# Swaps in an antibody Fv against a DUF5069 protein

The surface this antibody Fv covers is a patch of loops and neighbouring helices on a DUF5069 domain-containing protein from Planctomycetota. It mixes exposed backbone, acidic side chains and hydrophobic spots.

Target: MPRRQLRERFEALARTWRNECRFSSSMTEIAMHPAYQQIIGMGRDAVEFLLQELDRQPDHWFWALCAITGEDPVPPEDKGDLAAMAKVWLHWGKEHHYV

Starting design: VH: EVQLVESGGGLVQPGGSLRLSCAASGFTISDSIIHWVRQSPGKGLEWVARINIGNDVKRYADSVKGRFTISADTSKNTAYLQMNSLRAEDTAIYYCSRNDFSLGDALAYWGQGTLVTVSS VL: DIQMTQSPILLSASVGDRVTITCRASQDVSSFLAWYQQRTNGSPRLLIYSASNLASGVPSRFSGSRSGTDFTLTISSLQPEDEADYYCQQSGSLPWTFGAGTKVEIK

Folding the sequences together gives this model.
Amino acid sequence: MPRRQLRERFEALARTWRNECRFSSSMTEIAMHPAYQQIIGMGRDAVEFLLQELDRQPDHWFWALCAITGEDPVPPEDKGDLAAMAKVWLHWGKEHHYV
Amino acid sequence: EVQLVESGGGLVQPGGSLRLSCAASGFTISDSIIHWVRQSPGKGLEWVARINIGNDVKRYADSVKGRFTISADTSKNTAYLQMNSLRAEDTAIYYCSRNDFSLGDALAYWGQGTLVTVSS
Amino acid sequence: DIQMTQSPILLSASVGDRVTITCRASQDVSSFLAWYQQRTNGSPRLLIYSASNLASGVPSRFSGSRSGTDFTLTISSLQPEDEADYYCQQSGSLPWTFGAGTKVEIK
């Protein structure tokens, strides 16, 4: 699939997730949403898009990044902190040449 | 419906202790982040502490570190703030609030508050 | 710690007026800024999250905007029920910090 079509699919899924997952205090509920799961199902094709979206409009994409990459670079003290976790993953993305 | 109800405030002398409770209903706190925020005429709104209940990681404002302990009991769906070595400047209305991950970590739900007065 | 400088401290306006409250962060907080309304004897109520997004149940006359480290809350047509204190709050870095507040009065 061309990268443009992959990006368009990611953006549509991200919009659906944002519209349908308002008002949640549960990361499990957020991550189990069908659109979120379909982003995970894009695999490593989504990593660059997730990191770009973290930079553009931060949101809790961290479960997807962990599930796709198999890594968890966020220290325990920062877990659940949107701003702190976004910084960690964007740094990870630079080290791994995604951004 | 999501509700948070604070209790345990009262009048205490300097050096005393109080334990505040934050009873949650309409959601399960077991993988939530709960905050305490206080409000006083002198300092306005001030973030005090948070607990990530899912991993039991706690963070505190410097002004309360070493004196206050945040905790939770998931079987009672309740968070707590143990306040020791209280000072006059701790006098405030104490609110608990829930982190809303889908709202950029904004605090959409607040309790009614509980008043703590520290006075000789 | 990030200082949130809010202005004006007191705003007196008539019903129907457009009012603007500003909040300046001492450091970059990205879009991690929220606006709260607090009526007399009430708890804070979330109005705006992530600088510009309207919270559920908040009238569309409220809006938020960001320019760098400057943030604005606008009420397009002031209503009697909007008489309250308004606070900005950053969540870009711990400790989370609030502005000192703006009291909005109906004259």

Numbering runs sequentially along each chain, and binder residues carry the prefix VH or VL. Initially, VH spans the target loops around Ser25 and Gly80, while VL touches Phe23, Pro58, Leu82 and Ala83. Every structure here, and every gain or loss, is a computed estimate rather than a measurement.

## VH R98W

VH Arg98, at the base of CDR-H3, rests against target Ser25 and hydrogen-bonds to it. With tryptophan here, predicted binding is far weaker, and the starting design remains the running best.

No reliable pose emerges. The rigid indole may fit poorly where a flexible polar chain sat.

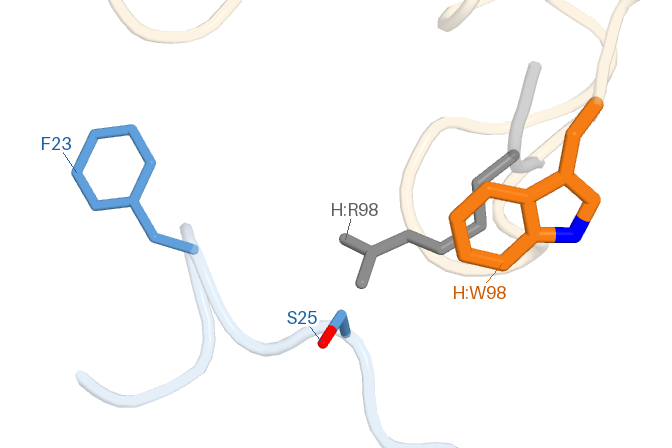
VH R98W near target Phe23 and Ser25, with the old side chain gray, the new one orange and target residues blue. These views use one predicted model apiece and draw its polar contacts as dashes; only those that persist from model to model count as bonds in the text.

## VH R98Q and F101W

Glutamine replaces VH Arg98, the partner of target Ser25, and tryptophan replaces VH Phe101, which nestles among target Met27, Ile30, His60 and their neighbours. The pair comes out far behind in the prediction and is dropped.

The binder's placement is uncertain. Shorter reach or crowding by the larger ring could each be responsible.

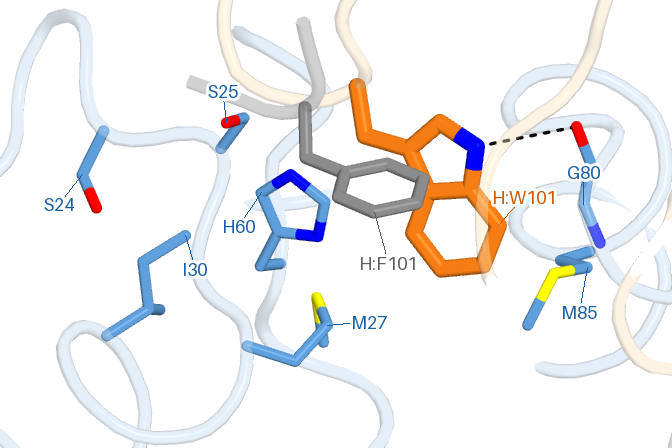
VH F101W among target Ser25, Met27, Ile30 and His60.

## VL N53F and G92W

VL Asn53 in CDR-L2 has no steady target contact, and VL Gly92 in CDR-L3 only grazes Ala83 and Lys87. Making both aromatic is predicted to be helpful, and this variant becomes the running best.

VL Phe53 lies against target Gln57, while VL Trp92 meets Lys87 through packing and a backbone hydrogen bond. The pose shifts, adding CDR-H3 contacts and shedding some from CDR-H1. The rings probably bury unused surface, though this variant cannot separate their contributions.

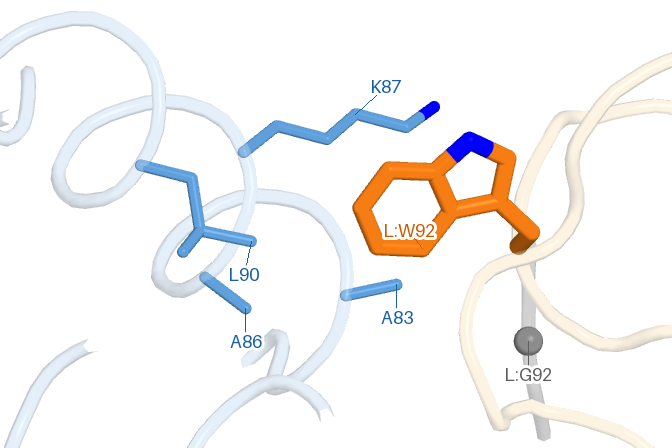
VL G92W beside target Ala83, Ala86, Lys87 and Leu90.

## VL F32S and F53A

VL Phe32 in CDR-L1 covers target Pro58, Leu82, Ala83 and Ala86, and VL Phe53 touches Gln57. Shrinking both makes predicted binding much weaker, so the running best stands.

There is no dependable pose to inspect. Uncovering the hydrophobic patch is a plausible cost, but either swap could matter.

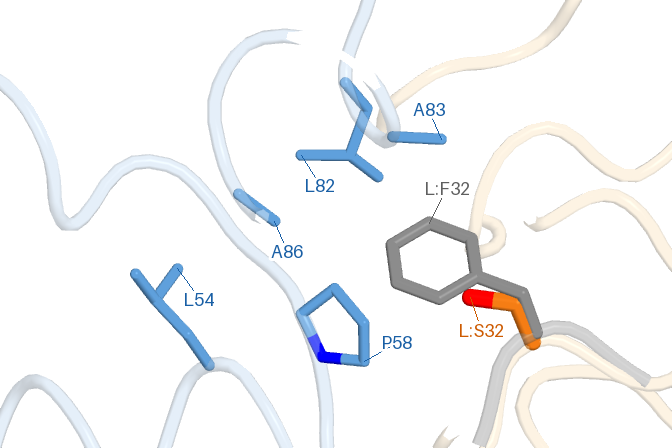
VL F32S, laid onto the earlier design's pose, near target Pro58, Leu82, Ala83 and Ala86.

## VH N55H and D105T

VH Asn55 in CDR-H2 brushes target Pro76, Glu77 and Lys79. VH Asp105 in CDR-H3 hydrogen-bonds to the backbone of Leu82 and Ala83, close to the like-charged Asp81. The double swap is predicted to be very harmful and is discarded.

The complex has no trustworthy pose. The aspartate's backbone bonds may outweigh its charge repulsion, although the histidine could also be at fault.

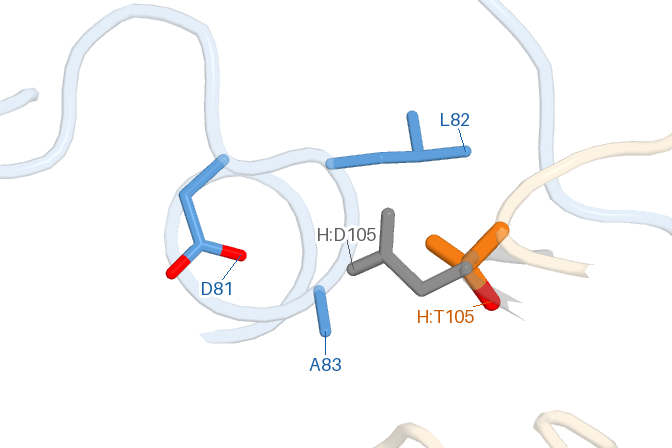
VH D105T beside target Asp81, Leu82 and Ala83.

## VL S31F and F32R

VL Ser31 hydrogen-bonds to the backbone of target Asp55 and Arg56, while VL Phe32 occupies the patch around Pro58 and Leu82. This variant falls far behind the running best in the prediction, and neither swap stays.

No clear binding mode appears. Losing the hydroxyl and placing a charge on nonpolar surface are both possible penalties.

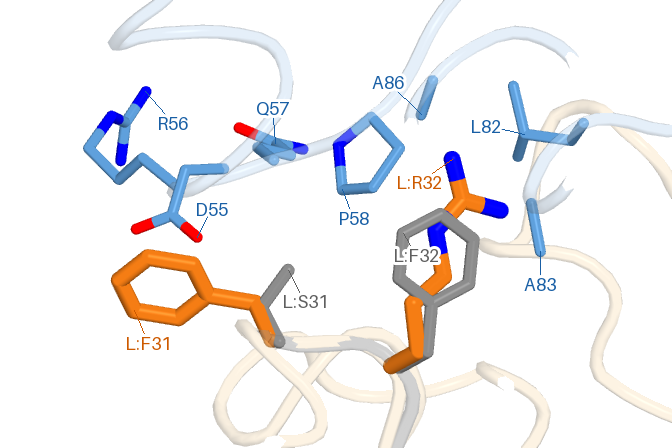
VL S31F and F32R, laid onto the earlier design's pose, near target Asp55, Arg56, Pro58 and Leu82.

## VL W92G

VL Trp92, which leans on target Lys87 and bonds to it, reverts to glycine while VL Phe53 remains. Predicted binding is weaker, so tryptophan is kept.

Glycine merely skims target Ala83, and the pose shifts, recovering CDR-H1 contacts at the expense of CDR-H3 contacts. This suggests that the indole contributes in its own right and helps set the binder's orientation.

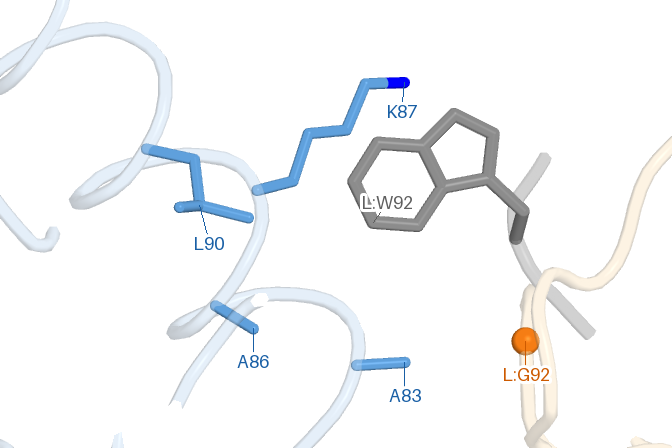
VL W92G near target Ala83, Ala86, Lys87 and Leu90.

## VL F32M and S93F

VL Phe32 sits on target Pro58, Leu82, Ala83 and Ala86, and VL Ser93 in CDR-L3 hydrogen-bonds to Lys87. Together the swaps come out ahead in the prediction, giving a new running best.

In a shifted pose, VL Met32 retains Pro58 and Leu82, and VL Phe93 lies along Lys87. VL Trp92 now also reaches Pro58, Ala83 and Ala86. Flexible, nonpolar methionine may cover the patch while making room for that indole, but neither swap is tested alone.

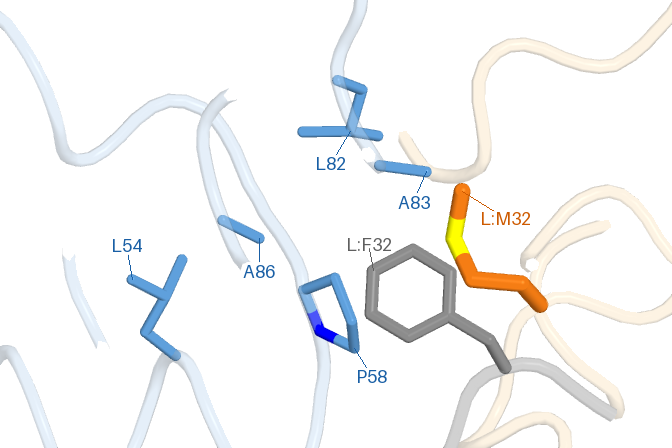
VL F32M near target Pro58, Leu82, Ala83 and Ala86.

## VH F101L and VL W92F

VH Phe101 now touches target Ser25 and makes a backbone hydrogen bond to His60. VL Trp92 spans Pro58, Ala83, Ala86 and Lys87. Trimming both is predicted to be strongly harmful, leaving the running best unchanged.

The prediction settles on no firm pose. Both replacements remain hydrophobic, so size or shape probably matters at one site or both.

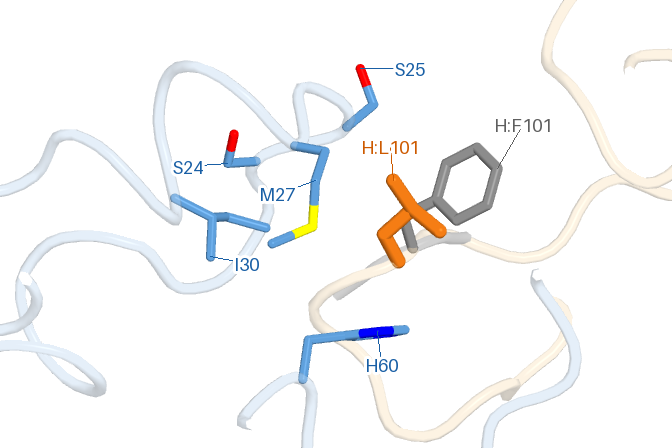
VH F101L among target Ser25, Met27, Ile30 and His60.

## VL W92A

Alanine removes the VL Trp92 ring that bridges target Pro58 and the helix bearing Ala83, Ala86 and Lys87. Predicted binding is far weaker, and the swap is rejected.

No credible pose remains. As with glycine, a small residue apparently cannot replace the indole's broad packing surface.

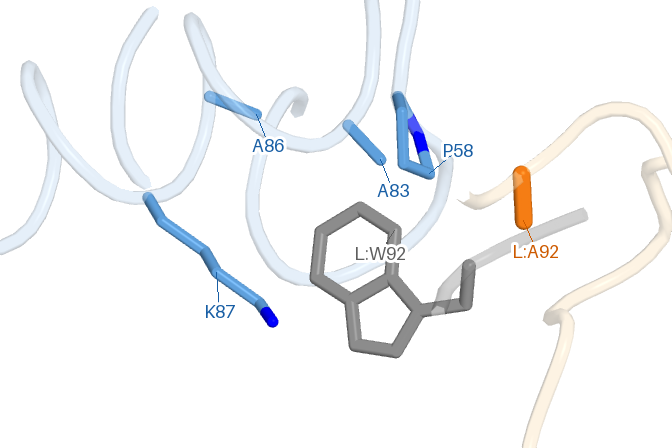
VL W92A facing target Pro58, Ala83, Ala86 and Lys87.

## VL S31F

In the running best, VL Ser31 hydrogen-bonds to the backbone of target Arg56 and touches Gln57. Phenylalanine alone comes out far behind in the prediction and is not carried forward.

The ring rests on Arg56 without the hydrogen bond. VL Ser30 loses its contact with Pro58, VL Ser50 its bond to Gln57, and VH Phe101 its bond to His60. New VH contacts elsewhere seem unable to compensate, suggesting that a small polar residue suits this spot.

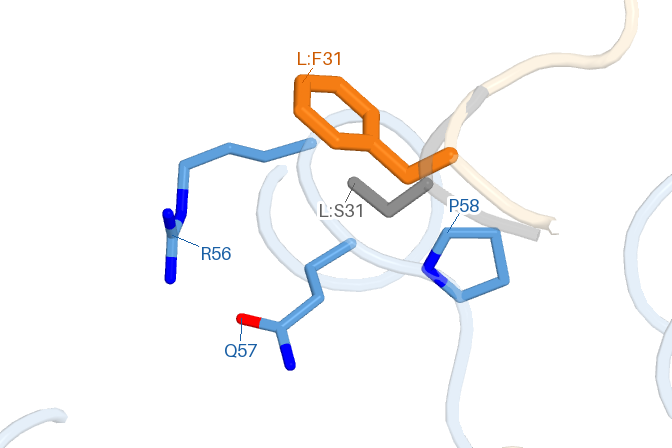
VL S31F beside target Arg56, Gln57 and Pro58.

## VH N55I and VL W92F

VH Asn55 hydrogen-bonds to the backbone of target Pro76, and VL Trp92 covers Pro58, Ala83, Ala86 and Lys87. With both swapped, predicted binding is much weaker, and the running best holds.

VH Ile55 touches Glu77, but its side chain cannot hydrogen-bond. VL Phe92 keeps Ala83 and Lys87 while losing Pro58 and Ala86. The missing bond, the smaller ring or both could explain the drop.

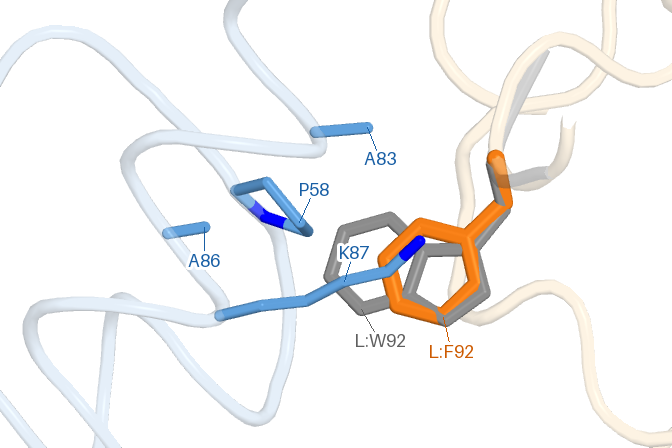
VL W92F facing target Pro58, Ala83, Ala86 and Lys87.

## VH I33F

VH Ile33 in CDR-H1 scarcely reaches target Gly80. Phenylalanine is predicted to be helpful here and joins the running best.

The ring settles against Gly80 and Asp81. Glycine leaves the target backbone exposed, and a longer, flat side chain likely fills the gap above it.

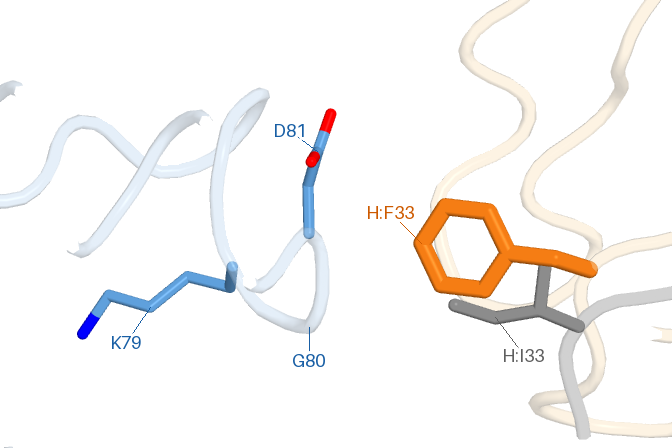
VH I33F next to target Lys79, Gly80 and Asp81.

## VH N52W and N55Y

In CDR-H2, VH Asn52 and VH Asn55 hydrogen-bond to the backbone of target Lys79 and Pro76, respectively. The aromatic pair comes out far behind in the prediction and is set aside.

VH Trp52 hardly meets Lys79, VH Tyr55 finds no lasting partner, and contacts with target Arg18, Phe23 and Asp55 disappear elsewhere. The rings seem to sacrifice short polar links without gaining useful packing.

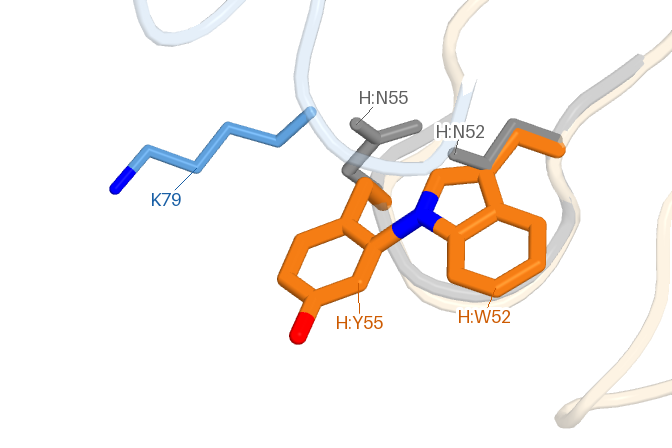
VH N52W and N55Y near target Lys79, with the old binder laid onto the new pose.

## VH G104K

VH Gly104 in CDR-H3 makes only glancing contact with target Leu82. With lysine, predicted binding is stronger, and the variant becomes the running best.

VH Lys104 lies against Leu82 and Asp59 and forms a salt bridge with the latter. Its hydrocarbon stem and charged tip plausibly match this pairing of nonpolar and acidic surface.

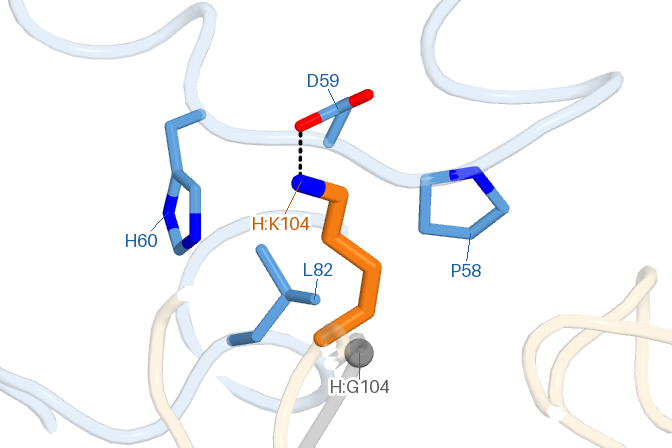
VH G104K among target Pro58, Asp59, His60 and Leu82.

## The overall best design

The best design carries VH I33F and G104K with VL F32M, N53F, G92W and S93F. Its predicted binding is far stronger than the starting design's, and its interface is modelled with confidence.

Sequence: VH: EVQLVESGGGLVQPGGSLRLSCAASGFTISDSFIHWVRQSPGKGLEWVARINIGNDVKRYADSVKGRFTISADTSKNTAYLQMNSLRAEDTAIYYCSRNDFSLKDALAYWGQGTLVTVSS VL: DIQMTQSPILLSASVGDRVTITCRASQDVSSMLAWYQQRTNGSPRLLIYSASFLASGVPSRFSGSRSGTDFTLTISSLQPEDEADYYCQQSWFLPWTFGAGTKVEIK

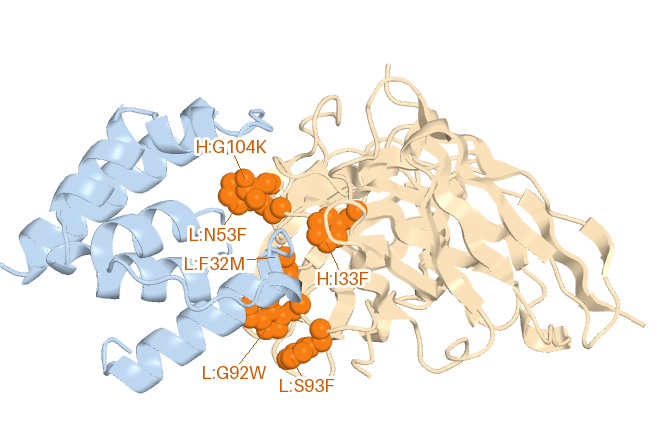
The whole final complex, with the target pale blue, the binder pale orange and side chains that differ from the start as orange spheres.

## What this target wants

The predictions favor larger side chains where the binder only just reaches the target. Single swaps support VL Trp92 against the Ala83 to Leu90 helix, VH Phe33 over Gly80 and Asp81, and VH Lys104 beside Asp59. Nonpolar VL Met32 on Pro58 and Leu82 and aromatic VL Phe93 on Lys87 are supported only as a pair. VL Phe53 has no steady contact in the best design, so its value is unclear.

They also favor keeping short polar residues that bond to target backbone: most clearly VL Ser31 and, from paired swaps, VH Asn52, VH Asn55 and VH Asp105. VH Phe101 near Met27 and Ile30 is likewise best kept on paired evidence. Both variants replacing VH Arg98 fare poorly, although the best design's contacts do not explain why.

The changes to avoid, by these predictions, are shrinking VL Trp92, trading backbone hydrogen bonds for bulky rings and, more tentatively, putting a polar or charged side chain at VL position 32.